The target is a bacterial HEPN domain-containing protein.

Target sequence: MRRETQQLLDKAQRAVVAAETLLDHGDADFAAGRAYYAMFYVAEALLHEKDLRSRKHSGVIALFGETFAKTGAMDAKFHRWLLDAFDKRILADYGVEAVLTREDSAQMIAQAREFLDTVRRLLERKA

Starting nanobody, numbered sequentially along the chain: QVQLQESGGGLVQAGGSLRLSCAASGNTYIINPMGWYRQAPGKEREFVAAIDYNGRAYYADSVKGRFTISRDNAKNTVYLQMNSLKPEDTAVYYCASGGLLYWGQGTQVTVSS

Co-folded model of the target and the binder:
């Protein structure tokens, strides 16, 4: 596992912990934002192991989908979860009321944790 | 590769209705059409409506109550039912995929007074 890959996975772990803390304080929207970044960092970590990168969030999501989800290297659900989280961020940027309940945000955090754990197991198995 | 093809645009009188369709083809894992955006001449592209993978719909305030977004997963197609059309709805309407990765070429909607 490359040093930058490990740094991205460490950032993803910190983002999950931050999301949990924010949700415990009742900040569901901010918690969901951190869960998105956790999944984004996990996707970047996998792409970095293949020397793939993009400057845009949409590019990272597309490359992850093409490289890992389409090929079956990762369960397609992880790409769907990342896309859904990103799309909700876009809607918030356009001023659409994002009605995320505490339960919705808790689900997103659980999704981010599963994605992170799955990728850690995958990369440790290769090591 | 994903291709998005809009259809259903045209000329309609104020108060009329149109139904836009956006059909997706290609790699189905990233071809969930998620929303509609529009651009009038000389203006920035603006959000109109979106539907998430759970089927929850979102609307811009300017179209709430008049427009309805829906999806047919079997056909990989998203629809925009536009009722009570106004001249200010005149624009090129674009379908966009989730993540805004892919865009259609647009369909013209013109609402005459």
């Amino acid at each position: 596992m490359r040093r930058e890959t490990q740094q991205l996975l460490d950032k993803a772990q910190r983002a999950v912990v931050a999301a949990e803390t924010l949700l415990d304080h009742g900040d569901a929207d901010f918690a969901a934002g951190r869960a998105y970044y956790a999944m984004f960092y996990v996707a970047e970590a996998l792409l970095h192991e293949k020397d793939l990168r993009s400057r845009k969030h949409s590019g990272v999501i597309a490359l992850f989908g093409e490289t890992f989800a389409k090929t079956g290297a990762m369960d397609a659900k992880f790409h769907r979860w990342l896309l859904d989280a990103f799309d909700k961020r876009i809607l918030a940027d356009y001023g659409v009321e994002a009605v995320l309940t505490r339960e919705d945000s808790a689900q997103m955090i659980a999704q981010a944790r599963e994605f992170l754990d799955t990728v850690r197991r995958l990369l440790e198995r290769k090591a | 590769q994903v291709q998005l093809q809009e259809s259903g645009g045209g000329l309609v009188q104020a108060g009329g209705s149109l139904r836009l369709s956006c059909a997706a083809s290609g790699n189905t894992y990233i071809i969930n059409p998620m929303g509609w955006y529009r651009q009038a001449p000389g203006k920035e592209r603006e959000f109109v409506a979106a539907i998430d993978y759970n089927g929850r719909a979102y609307y811009a305030d300017s179209v709430k109550g008049r427009f309805t977004i829906s999806r047919d997963n079997a056909k990989n197609t998203v629809y925009l039912q536009m009722n009570s059309l106004k001249p200010e709805d005149t624009a090129v309407y674009y379908c966009a995929s989730g993540g805004l990765l892919y865009w259609g070429q647009g369909t013209q909607v013109t609402v005459s007074s």

Every structure and binding outcome described here comes from computation, not from experiment.

Trial 1 makes Gly99→Ser in the binder's CDR3, and computed binding goes down sharply. In the parent, meaning the best design so far, the Gly99 backbone hydrogen-bonds to target Asp87. The variant cannot be placed reliably on the target, so the cause is an inference: even a small side chain may crowd this spot or distort the backbone.

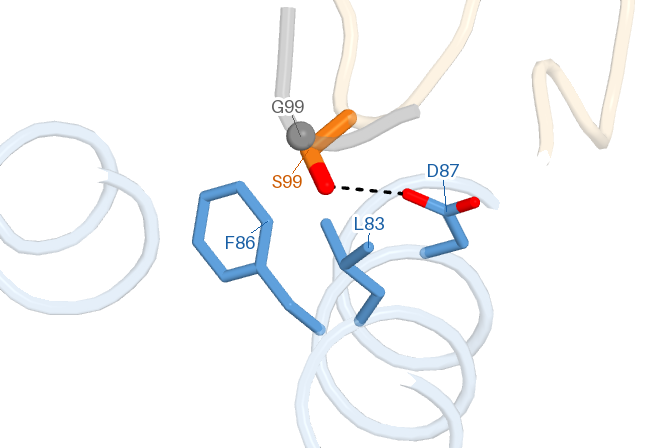
Gly99→Ser near target Leu83, Phe86 and Asp87, with the old residue gray, the new one orange and the target's residues blue. Throughout, dashed lines are the polar contacts of just the one model drawn; the text counts only contacts that most of the models share.

Trial 2, Tyr53→Gly/Gly98→Arg, is predicted to bind far worse. The parent's Tyr53, in CDR2, lies against target Arg80 and Asp84, while Gly98 in CDR3 only grazes target Leu83 and Asp87. No dependable binding mode emerges. Losing the ring, adding a long charged side chain, or both could be responsible.

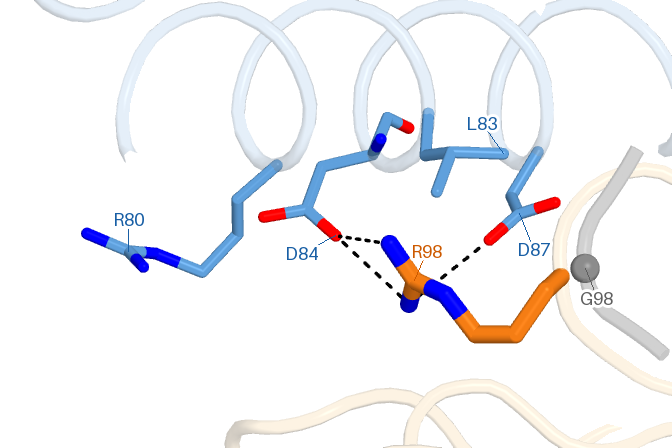
Gly98→Arg with target Arg80, Leu83, Asp84 and Asp87.

Trial 3 is Tyr58→Phe in CDR2, and the predicted effect is strongly negative. Tyr58 rests on target Leu91 and Val96, nonpolar contacts that phenylalanine should also be able to make. Only a hydroxyl is removed, yet the binder's placement becomes uncertain. The contacts do not explain this.

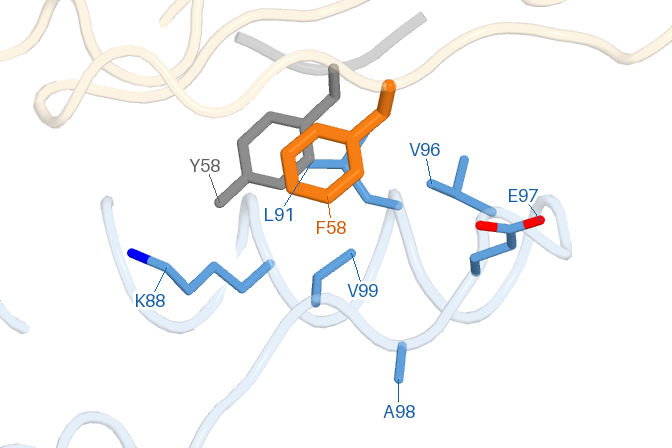
Tyr58→Phe among target Lys88, Leu91, Val96, Ala98 and Val99.

With Tyr29→Pro/Asp52→Lys, the trial 4 variant is much less likely to bind, by the model. Tyr29 in CDR1 covers target Gly65, Ala69, Lys70 and His79. Asp52 in CDR2 forms a salt bridge with target Lys88, though it also sits near the like-charged Asp84. Proline gives up a broad aromatic surface and lysine reverses the charge, but with no trustworthy complex their effects cannot be separated.

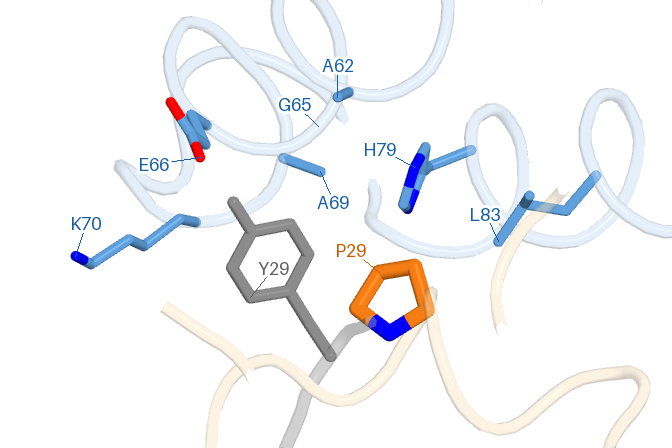
Tyr29→Pro, overlaid on the parent's pose, near target Gly65, Ala69, Lys70 and His79.

Trial 5, Tyr29→Asp/Gly98→Asp, is predicted to destabilize the complex. The ring that meets target Lys70 and His79 is again removed, and an acid is introduced where the parent approaches target Asp87. Lost packing and charge repulsion are both plausible, although the model offers no firm structure to check.

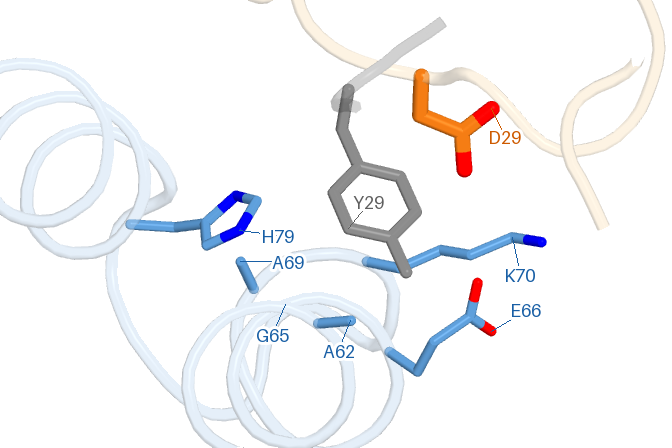
Tyr29→Asp beside target Gly65, Glu66, Ala69, Lys70 and His79.

In trial 6, Asp52→Glu sends computed binding steeply down. The charge that pairs with target Lys88 in the parent is retained, but the variant no longer docks convincingly. The longer side chain may fit poorly between target Lys88 and Asp84, a reminder that conserving charge does not conserve geometry.

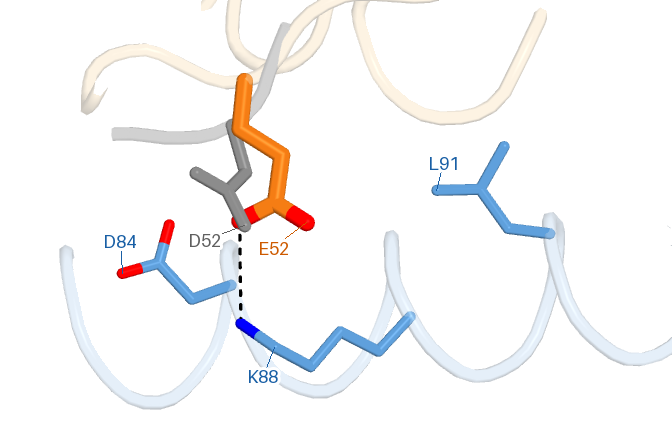
Asp52→Glu with target Asp84, Lys88 and Leu91.

Trial 7 makes Leu100→Gly in CDR3, with a large negative predicted effect. The parent's leucine makes a hydrophobic contact with target Ile90, and the variant has no well-defined position on the target. Glycine offers nothing to replace that contact and probably loosens the loop as well.

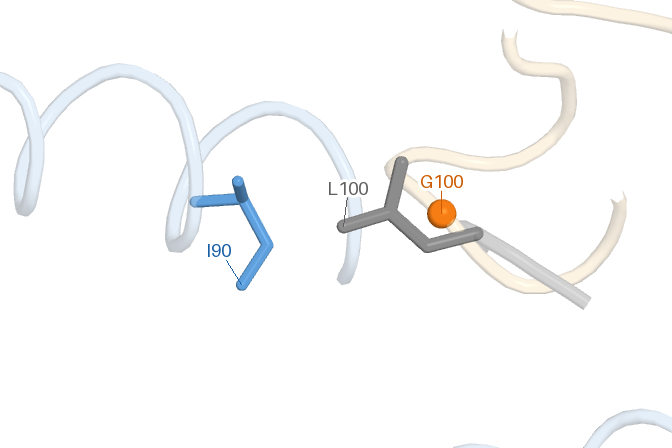
Leu100→Gly next to target Ile90.

The trial 8 pair, Tyr53→Arg/Asn54→Asp, is predicted to bind much worse. Binder Asn54 has no consistent partner, whereas Tyr53 leans on target Arg80 and Asp84. An arginine there could repel Arg80, but the variant's pose is unreliable and the new aspartate may contribute.

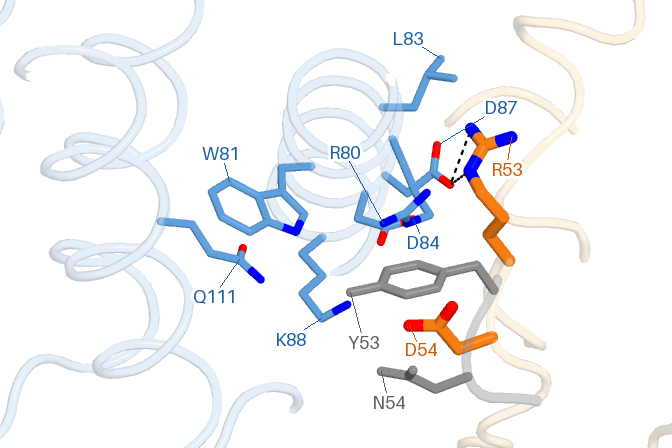
Tyr53→Arg/Asn54→Asp near target Arg80, Trp81, Asp84 and Lys88.

Trial 9, Tyr53→Met/Leu101→Ile, leaves computed binding about the same. Met53 trades target Arg80 for Trp81, still touches Asp84, and hydrogen-bonds to it through the backbone. In CDR3, Ile101 keeps target Ser58 and exchanges Ala62 for Ile61. Binder Pro33, Ala50 and Asp52 gain packing, while Arg56 loses its hydrogen bond to the target Val99 backbone. The changes seem to cancel, and the starting design remains the parent.

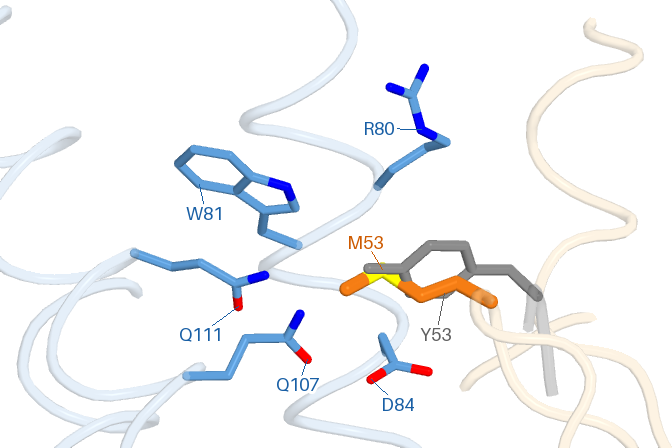
Tyr53→Met with target Arg80, Trp81 and Asp84.

Trial 10 is Pro33→Ile in CDR1, and computed binding goes up. Proline has no lasting contact, but isoleucine fits against target Asp87, Lys88 and Leu91, and its backbone hydrogen-bonds to Asp87. The gain plausibly reflects both a larger hydrophobic side chain and a backbone NH, which proline lacks.

The binder also shifts. Its Asn32 now touches target Leu83 and hydrogen-bonds to Asp84, and the backbone of framework Arg45 bonds to target Tyr94. In exchange, binder Asn27, Phe47 and Tyr53 lose contact with target Lys70, Leu91 and Asp84, respectively. This variant becomes the parent.

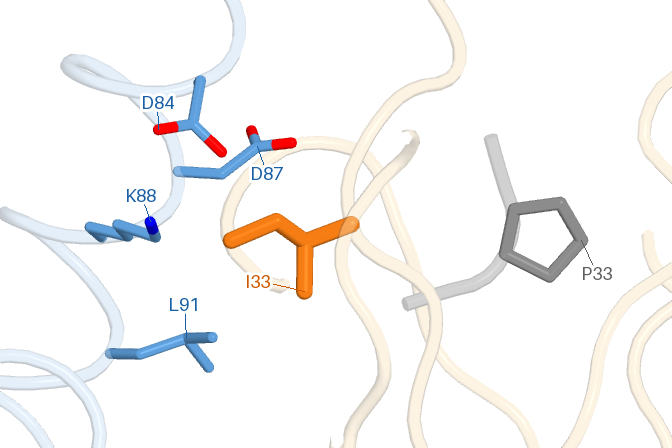
Pro33→Ile, with the old binder overlaid on the new pose, near target Asp84, Asp87, Lys88 and Leu91.

Tyr53→Glu, in trial 11, is predicted to stabilize the complex. In the shifted pose the tyrosine touches only target Arg80, and glutamate turns that contact into a salt bridge. The backbone of binder Tyr29 also gains a hydrogen bond to Arg80. Fuller engagement of this arginine is the likely benefit, and Glu53 is carried forward with Ile33.

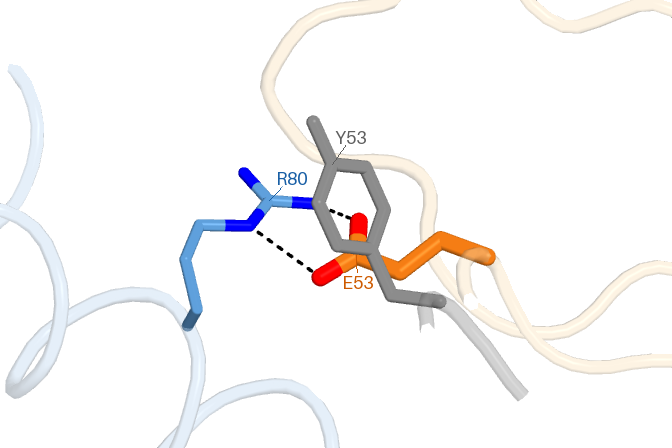
Tyr53→Glu beside target Arg80.

Trial 12 combines Ile31→Leu/Glu53→Trp, and the predicted effect is positive. Leu31 in CDR1 keeps the backbone hydrogen bond that isoleucine makes to target Arg80. Trp53 lies against that arginine in place of the salt bridge, and binder Asn32 gains a hydrogen bond to it. Meanwhile, binder Tyr29 loses its bond to Arg80, Phe47 leaves target Tyr94, and Asp52 loses its salt bridge with target Lys88.

An indole ring is a good partner for arginine's flat, charged end, which may help outweigh those losses. Neither substitution is tested alone, however, so the credit belongs to the pair, and both enter the parent.

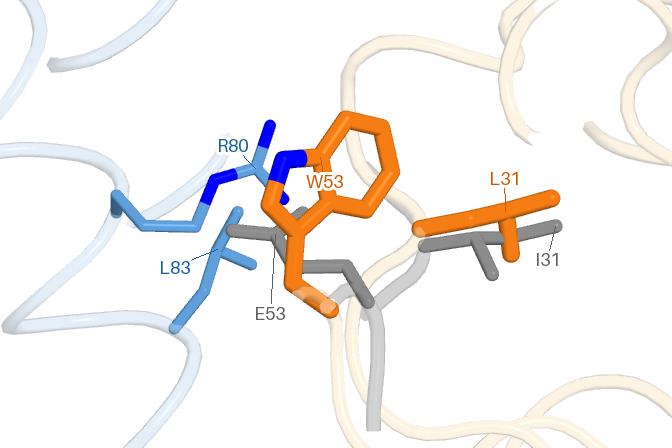
Ile31→Leu/Glu53→Trp with target Arg80 and Leu83.

In trial 13, Leu31→Tyr/Gly98→Asn makes the design far less likely to bind, by the model. Tyr31 touches target Arg80 but lacks the backbone hydrogen bond. Asn98 presses on target Leu83, where glycine only brushes Asp87, Ile90 and Leu91. Binder Asn32 loses its bonds to target Arg80 and Asp84, and Tyr58 leaves target Ala98. Extra packing by binder Phe47 and Ala50 apparently cannot make up for the disrupted CDR1 hydrogen bonds.

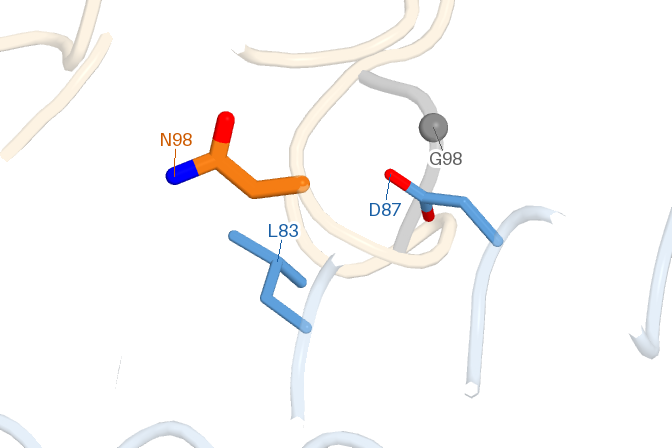
Gly98→Asn, with the old binder overlaid on the new pose, near target Leu83 and Asp87.

Trial 14, Ile30→Leu in CDR1, has an essentially neutral predicted effect. Either isomer touches target Ala62, suggesting that the branching matters little here. Binder Phe47 regains target Tyr94 without clear benefit, and the parent keeps Ile30.

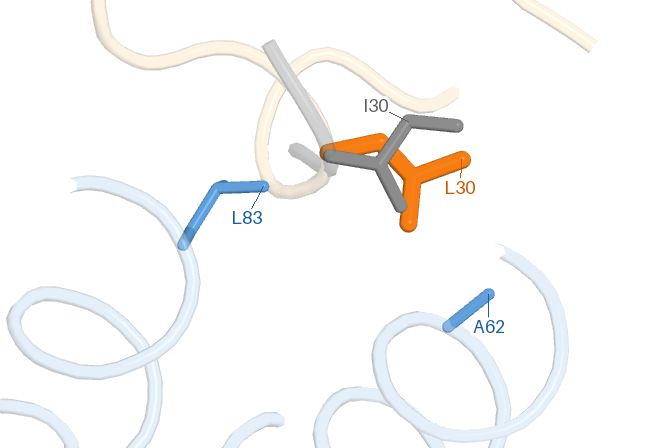
Ile30→Leu beside target Ala62 and Leu83.

Trial 15 makes Ile30→Leu/Tyr58→Trp, and computed binding hardly moves. Leu30 again meets target Ala62. The parent's Tyr58 now sits on target Ala98 and Val99; tryptophan keeps both, reaches Lys88 and hydrogen-bonds to the Ala98 backbone. The added contacts bring no evident advantage, and neither substitution is kept.

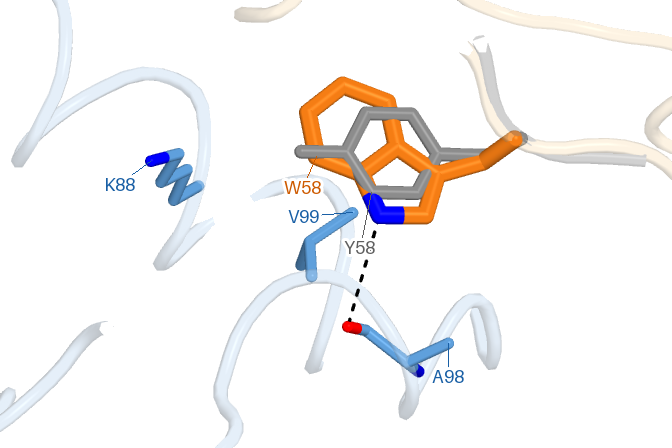
Tyr58→Trp with target Lys88, Ala98 and Val99.

Asp52→Ser/Tyr58→Trp, trial 16, is predicted to bind about as well as the parent. Trp58 repeats its contacts from trial 15, and binder Asn32 adds a hydrogen bond to target Asp87. Neither aspartate nor serine at binder position 52 has a steady partner in this pose, which may be why the smaller residue is tolerated. The parent is unchanged.

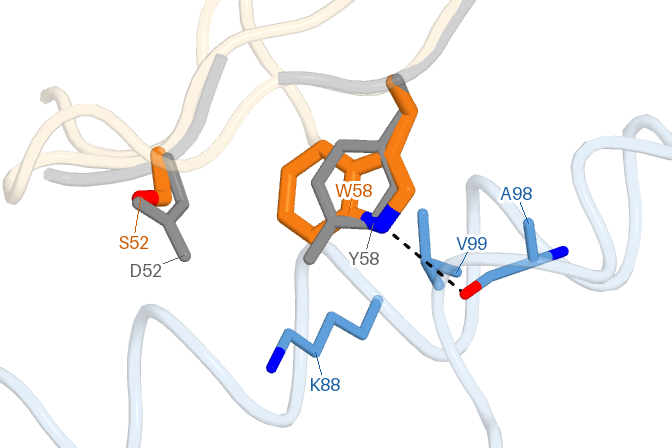
Asp52→Ser/Tyr58→Trp with target Lys88, Ala98 and Val99.

Trial 17, Asn32→Tyr/Trp53→Arg, is predicted to destabilize the complex severely. Tyr32 still touches target Leu83, and it contacts Arg80 and bonds to its backbone, but asparagine's hydrogen bond to Asp84 is gone. Arg53 puts a positive charge next to target Arg80. Binder Leu31 loses its bond to that arginine, and Tyr29 and Tyr58 leave target His79 and Ala98, although Phe47 and Ala50 gain packing. Repulsion and the disturbed hydrogen bonds could each contribute.

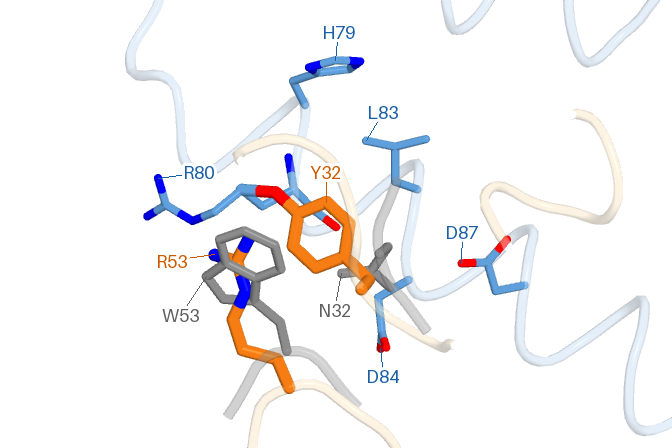
Asn32→Tyr/Trp53→Arg among target His79, Arg80, Leu83, Asp84 and Asp87.

The best design overall comes from trial 12. It differs from the start by Ile31→Leu/Pro33→Ile/Tyr53→Trp and is predicted to bind far better, with a confidently modelled interface.

Final sequence: QVQLQESGGGLVQAGGSLRLSCAASGNTYILNIMGWYRQAPGKEREFVAAIDWNGRAYYADSVKGRFTISRDNAKNTVYLQMNSLKPEDTAVYYCASGGLLYWGQGTQVTVSS

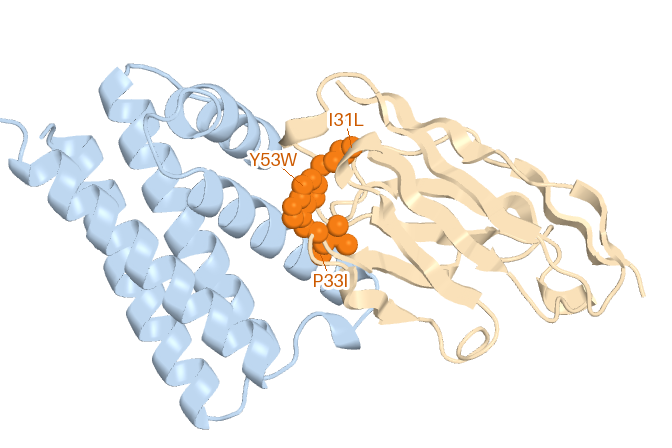
The whole final complex, with the target pale blue, the binder pale orange and the side chains that differ from the start as orange spheres.

Against this target, the predictions favor a CDR1 that follows the helical surface from Arg80 to Leu91. That means backbone hydrogen bonds from binder positions 31 and 33 to target Arg80 and Asp87, a compact polar Asn32 bridging Arg80 and Asp84, and isoleucine rather than proline at 33. Binder position 53 does best with a partner for Arg80, either glutamate or, alongside Leu31, tryptophan.

Around that center, the favored design keeps aromatic and hydrophobic side chains: Tyr29 near target Lys70 and His79, framework Tyr37 and Phe47 on target Tyr94 and Val96, Leu100 on target Ile90 and Tyr94, and Leu101 on target Phe86. Tyrosine or tryptophan at 58 covers target Ala98 and Val99, and binder Arg56 pairs with target Asp104.

The predictions argue against Ser99, Gly100, Phe58 and Glu52 in the binder, each very costly on its own in the starting design. Arginine at 53, replacements for Tyr29 or Gly98, and tyrosine at 31 or 32 also look unfavorable, though that evidence comes only from paired substitutions.